Reshaping a minibinder against a STAS domain

The target is a STAS domain-containing protein from Gemmatimonadota: MGGRFQIGPGVGKDSVAAPDVARCIAAPEELGLDTRVEFREGVIRELNGLPDGAALAIDLTPTLRVDSAGLSALMLVQRHAETRGQRVVLQNPSDELRFLLALTHMADLFDVEPKRP

The starting design is a three-helix minibinder of 69 residues: QSSLADKAIKKLMEKYGPKGAIKKIKLLIKELIIALKDDSEKVDDLIKEIKKNAKKIIKEIIKEEKKKN

The site includes a nonpolar patch formed by the target's Met75, Leu76, Phe99, Leu100, Leu103 and Met106, with Ser68, Ala69 and His105 nearby. The binder lays Leu28, Leu32 and Leu36 of its second helix across this surface, flanked by its first and third helices. Binder Asp39 forms salt bridges with target Arg36 and Arg40, and binder Asp45 with target Arg79. All structures here are models, and every effect on binding is a computed estimate that no experiment has checked. Each mutant alters the working design, the best binder so far, and is compared with it.

The first mutant, with L4Q, A8K, E31P and I50H, comes out far behind in the prediction. No reliable complex emerges. Binder Leu4, Ala8 and Ile50 originally rest on nonpolar target side chains and all become polar, while proline interrupts the second helix. Any of these could be responsible.

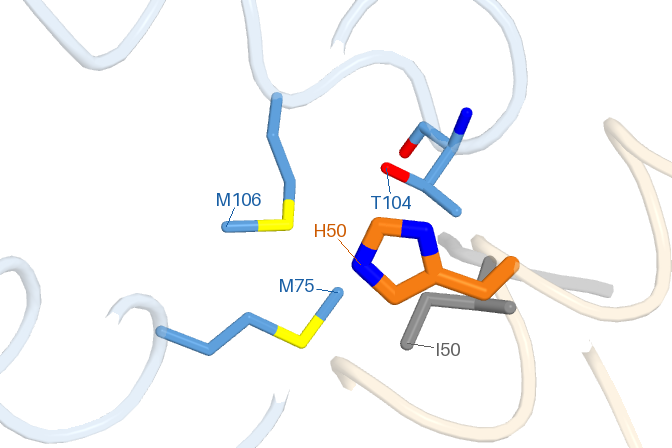
I50H is shown near target Met75, Thr104 and Met106, with the old side chain gray, the new one orange and target residues blue. In every panel, a dashed line is a polar contact in that particular model; a bond that most other predictions lack is treated as absent in the text.

With L32I and D39G, the prediction puts the mutant behind. Isoleucine keeps most of the leucine's packing but loses target Ser72. Glycine gives up the salt bridges to target Arg36 and Arg40, and binder Asp38 picks up Arg36, apparently without making good the loss.

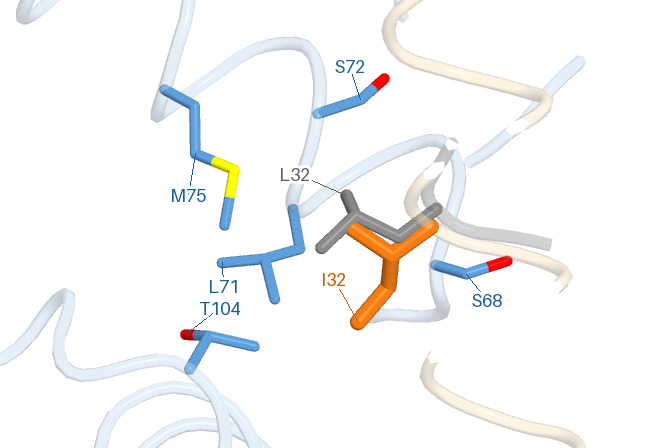
L32I is shown with target Ser68, Leu71, Ser72 and Met75.

Combining L12Y, L36S, D39Y and K42W leaves the mutant far behind, without a dependable binding pose. Serine removes a leucine that covers target Met75 and Leu76, and Tyr39 removes the binder's charge beside the arginines. The added aromatic rings may also crowd the interface.

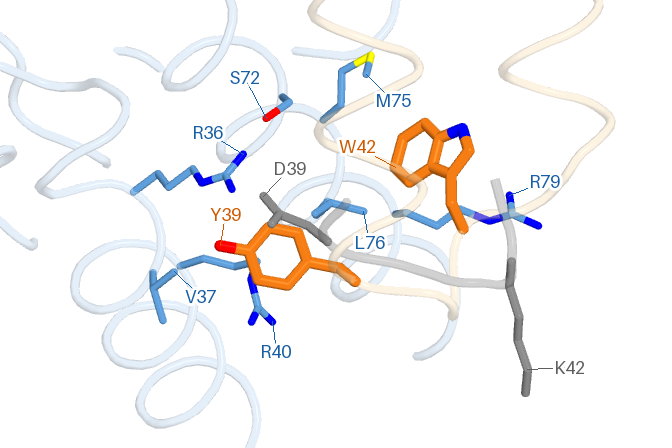
D39Y and K42W are shown with target Arg36, Arg40, Leu76 and Arg79.

The mutant carrying A5T, A35N, D38K and I50A comes out about level. Binder Thr5 gains a hydrogen bond to the backbone of target Ala102, Asn35 meets target Ala69 as the alanine does, and Lys38 only grazes the target. Ala50 surrenders the isoleucine's packing on target Met75 and Met106. Gains and losses may cancel, and the working design is unchanged.

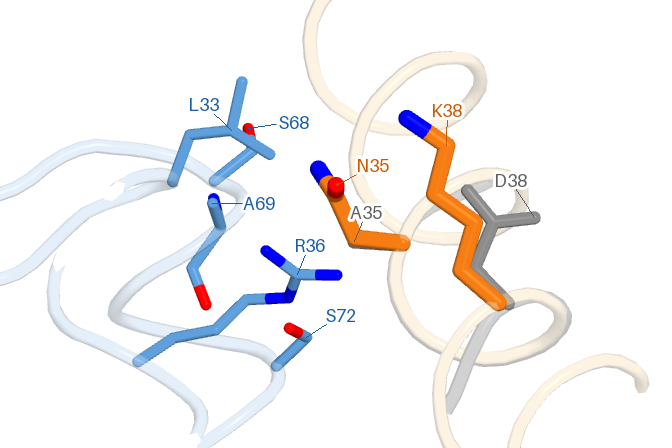
A35N and D38K are shown with target Leu33, Arg36, Ser68 and Ala69.

A5T paired with A35F comes out ahead in the prediction. Threonine again bonds to the target's Ala102 backbone. Where alanine packs only against target Ala69, phenylalanine also reaches Leu33, Arg36 and Ser68. A flat ring can cover both a leucine and the hydrocarbon stem of an arginine, which plausibly helps, although neither replacement is tried alone. Both enter the working design.

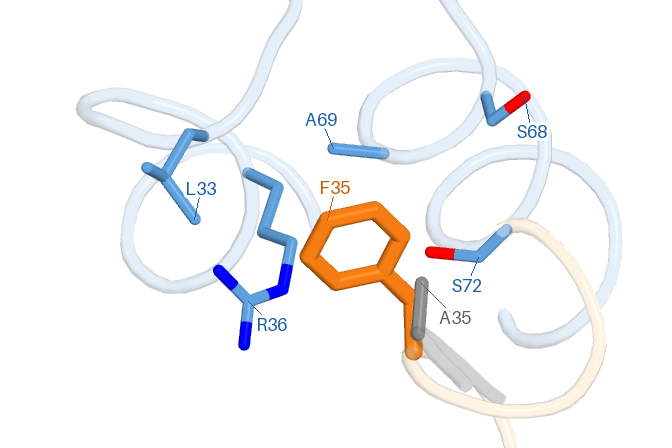
A35F is shown with target Leu33, Arg36, Ser68 and Ala69.

The prediction places the mutant with S2D, I25L, L28S and N53A behind. Binder Leu28 packs against target Leu100, Leu103 and Thr104, whereas serine leaves only a backbone hydrogen bond to target Ser68. Uncovering that patch is a likely cost. Binder Ala53 still touches target His105, and positions 2 and 25 have little contact to lose.

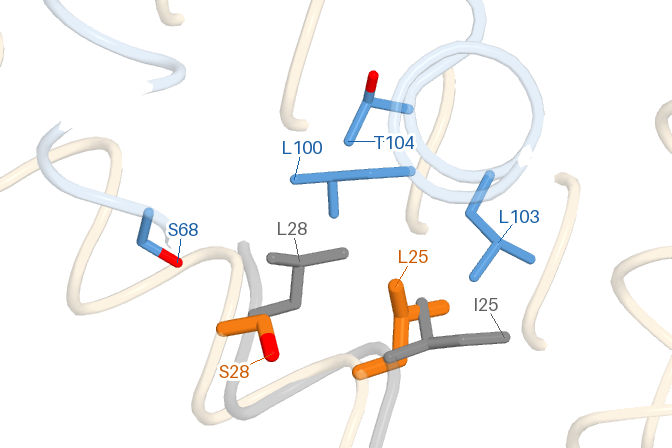
L28S and I25L are shown with target Ser68, Leu100, Leu103 and Thr104.

A8V with D45H also falls behind. Valine keeps the alanine's contacts with target Phe99 and Leu103 and adds Ala102, but histidine abandons the salt bridge to target Arg79. The missing charge pair is one explanation, and the poorer fit of branched valine in a helix is another.

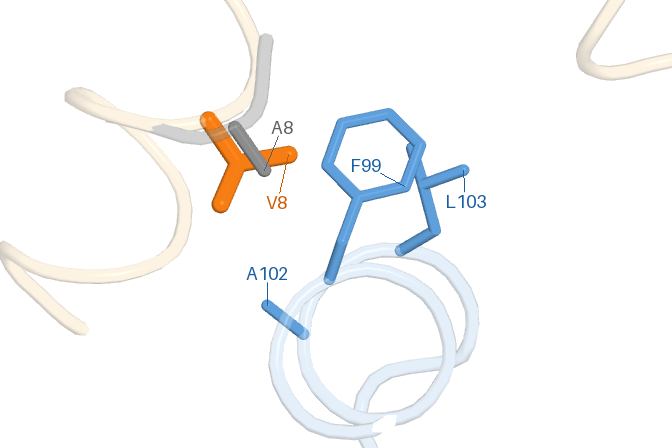
A8V is shown with target Phe99, Ala102 and Leu103.

For D39W and I57V, the predicted result is far behind, and the model cannot place the binder with confidence. Binder Ile57 only brushes target Leu103, so suspicion falls mainly on exchanging the small, charged Asp39 for a bulky neutral ring.

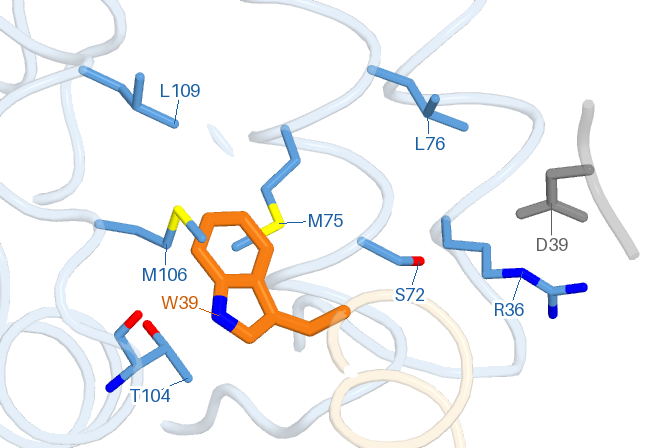
D39W, laid onto the working design's pose, is shown with target Arg36, Ser72, Met75 and Leu76.

The L12V and D39E mutant comes out behind. Valine still meets target Phe99 and Leu103, and glutamate preserves the salt bridges to target Arg36 and Arg40. However, binder Thr5 loses its hold on target Ala102. The smaller side chain at 12 or the longer one at 39 may shift the helices, so keeping the charge does not guarantee the same fit.

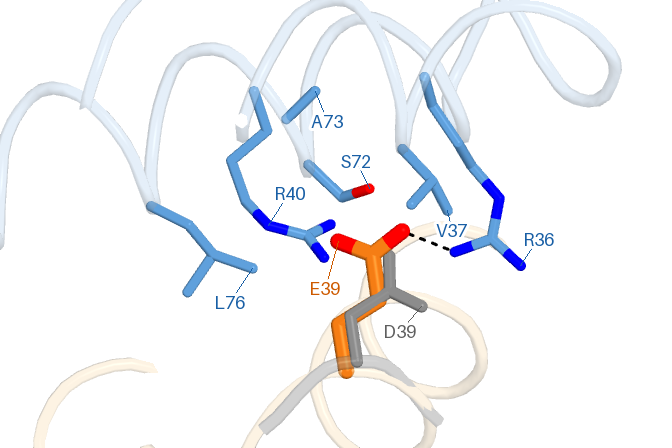
D39E is shown with target Arg36, Arg40 and Leu76.

When A8V accompanies D39P, the mutant lands far behind in the prediction. Valine makes the same contacts as in its earlier appearance, while proline loses the target arginines and may distort the end of the second helix. Binder Asp38 pairs with target Arg40 instead, evidently an inadequate substitute.

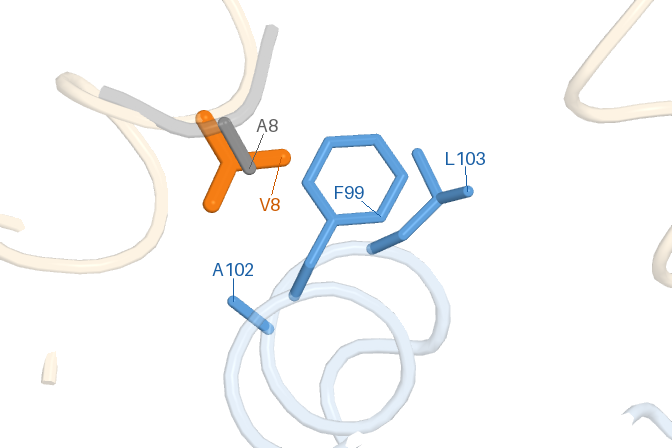
A8V is shown beside target Phe99, Ala102 and Leu103.

Q1S and E49L together put the mutant ahead. Serine drops the glutamine's hydrogen bond to target His105. At binder position 49, though, a glutamate with no lasting contact becomes a leucine packed against target Met106 and Leu109, and binder Asn53 gains hydrogen bonds to the backbone of target Thr104 and His105. The wider nonpolar coverage is the likelier benefit. Both replacements are carried forward.

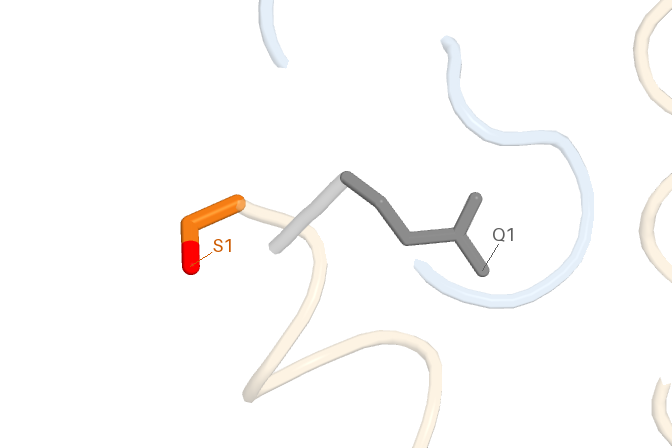
Q1S is shown with the old binder laid onto the new pose and no target residue close enough to draw.

A mutant bearing A8L, L28A, D39S and S40N finishes far behind. Binder Leu8 moves off target Phe99 and Leu103 toward Arg98 and Ala102. Ala28 touches target Leu103 but loses the leucine's contacts with Ser68, Leu100 and Thr104, and Ser39 cannot form salt bridges. Packing and charge pairing thus suffer together.

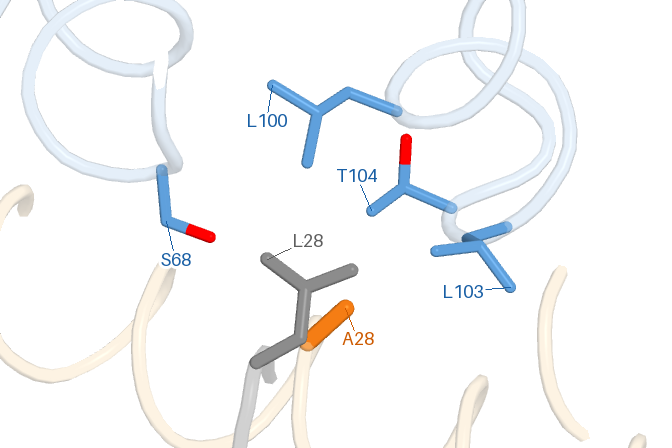
L28A is shown with target Ser68, Leu100, Leu103 and Thr104.

L4Q, L32Y, F35D and D45Y yield a mutant far behind in the prediction, with no credible docked structure. Tyrosine may be too large for the place of binder Leu32 against target Leu71, Ser72 and Met75. The ring at binder position 35 and the salt bridge to target Arg79 vanish too, so the causes cannot be separated.

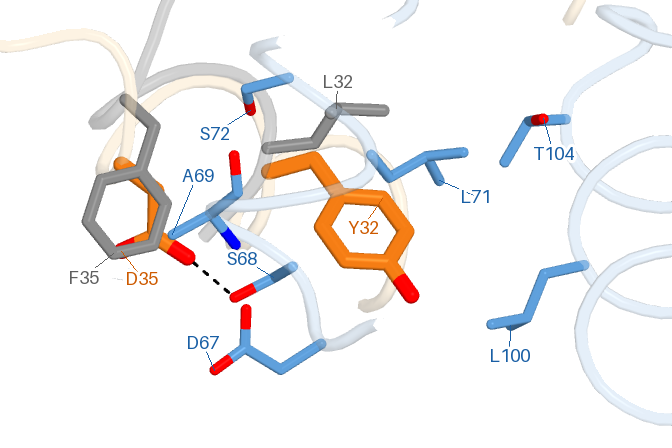
L32Y and F35D are shown with target Ser68, Ala69, Leu71 and Ser72.

With I9K, K10N, E31Q and I57V, the mutant comes out behind. Glutamine loses the glutamate's hydrogen bond to target Ser68, and the shorter Val57 leaves target Leu103 and Thr104 for His105. Binder Lys9 and Asn10 make no lasting target contact. Since I57V here permits a defined complex, the earlier loss of pose points more strongly to D39W.

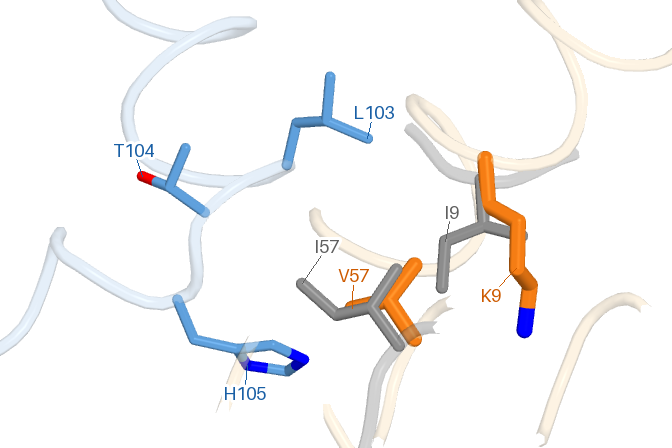
I57V and I9K are shown with target Leu103, Thr104 and His105.

The prediction sets the combination of L4F, L32A, L46F and L49Y far behind. The binder docks differently: its Ala32 and Phe46 now meet target Leu103, away from their former partners around Met75 and Arg79, and its Tyr49 has no steady partner. Shrinking a central leucine while enlarging others probably spoils the match between the surfaces.

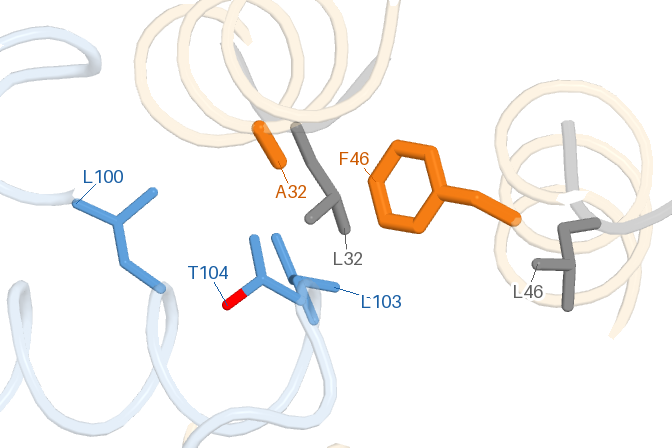
L32A and L46F are shown with target Leu100, Leu103 and Thr104, the old binder laid onto the new pose.

The mutant with I34S, D38Q, K42D and I50A comes out ahead. Binder residue 42, previously only grazing target Arg79, now hydrogen-bonds to it through the backbone, and exchanging a positive charge for a negative one may suit that neighborhood. Ser34 makes no steady target contact, Gln38 skims target Arg36, and Ala50 again gives up methionine packing. The contacts do not single out a cause, and all four replacements join the working design.

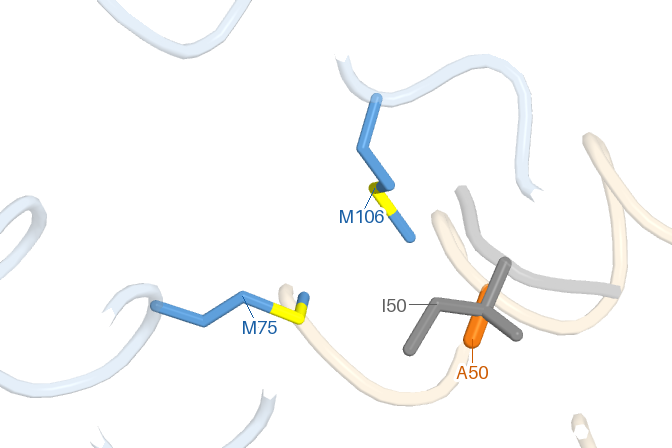
I50A is shown with target Met75 and Met106.

L32I, F35N, E60S and I62K leave the mutant behind in the prediction. Isoleucine stays against target Leu71 and Met75, but asparagine retains only target Ala69 from the ring's broad footprint. Binder positions 60 and 62 lie outside the interface. The result fits a useful role for Phe35, though L32I also appears in an earlier trailing mutant.

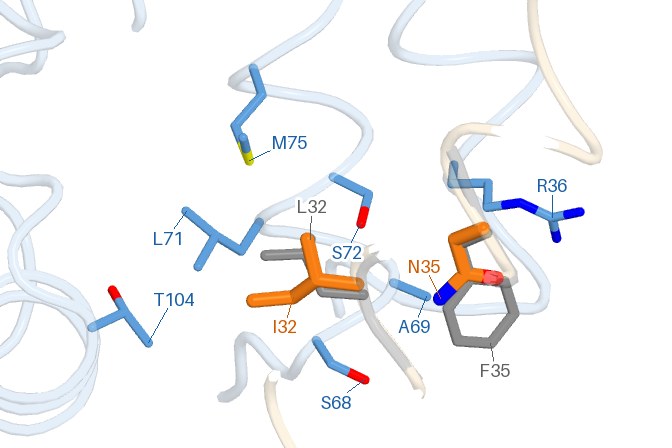
L32I and F35N are shown with target Arg36, Ala69, Leu71 and Met75.

Introducing A8V, K11P, F35W and D39Q sends the mutant far behind. Tryptophan reaches the same target residues as phenylalanine, but neutral glutamine forfeits the salt bridges to target Arg36 and Arg40. Binder Val8 and Pro11 both lose target Phe99, and proline probably disturbs the first helix.

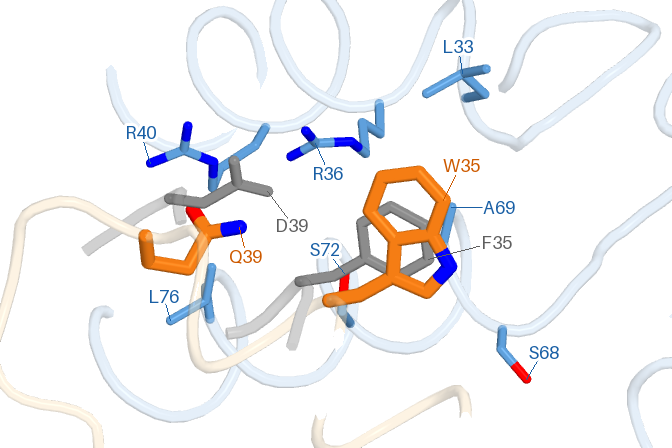
F35W and D39Q are shown with target Leu33, Arg36, Arg40 and Leu76.

The K11V and N53Y mutant comes out behind. Valine keeps the lysine's contact with target Phe99. Tyrosine packs on target Thr104 and His105 but lacks the asparagine's hydrogen bonds to their backbone, and binder Leu49 loses target Met106. A compact amide seems better suited to this spot than a ring.

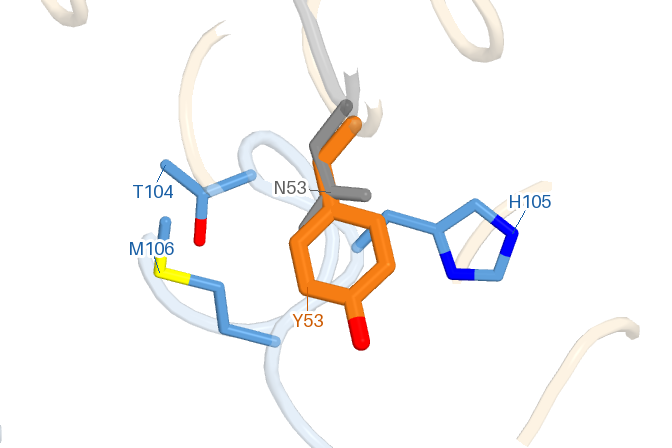
N53Y is shown with target Thr104, His105 and Met106.

The best design overall carries Q1S, A5T, I34S, A35F, D38Q, K42D, E49L and I50A. It comes out far ahead of the starting design in the prediction, with a confidently modeled interface.

Its sequence is: SSSLTDKAIKKLMEKYGPKGAIKKIKLLIKELISFLKQDSEDVDDLIKLAKKNAKKIIKEIIKEEKKKN

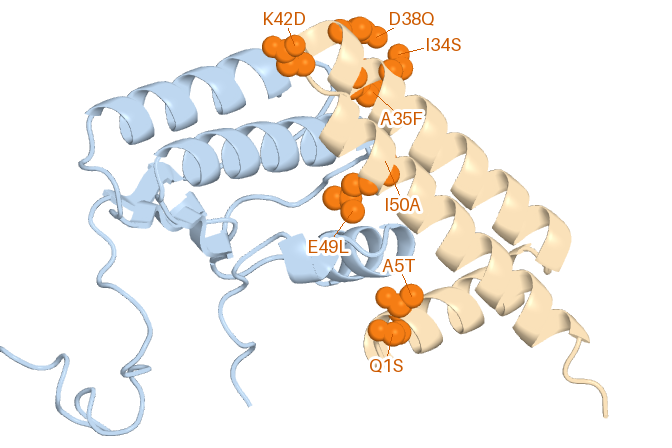
The final complex shows the target in pale blue, the binder in pale orange and side chains that differ from the start as orange spheres.

For this target, the predictions favor a nonpolar center bordered by well-placed polar groups, though each position's role is inferred from combined replacements. Binder leucines at 28, 32 and 36 cover the target's Leu100, Leu71, Met75 and Leu76, with Ala8, Leu12 and Ile57 around target Leu103. An aromatic ring at binder position 35 extends the interface to target Leu33 and Arg36, and a leucine at 49 extends it to target Met106 and Leu109. Position 50 can be small.

At the border, the models favor binder Asp39 facing target Arg36 and Arg40, and binder Asp45 and the backbone of Asp42 facing target Arg79. Binder Thr5 and Asn53 bond to the target's backbone at Ala102, Thr104 and His105, and binder Glu31 to target Ser68. Every mutant that alters Asp39 trails, even with glutamate. The predictions likewise argue against shrinking the central leucines, crowding their positions with rings, enlarging Ala8, or putting proline in a helix.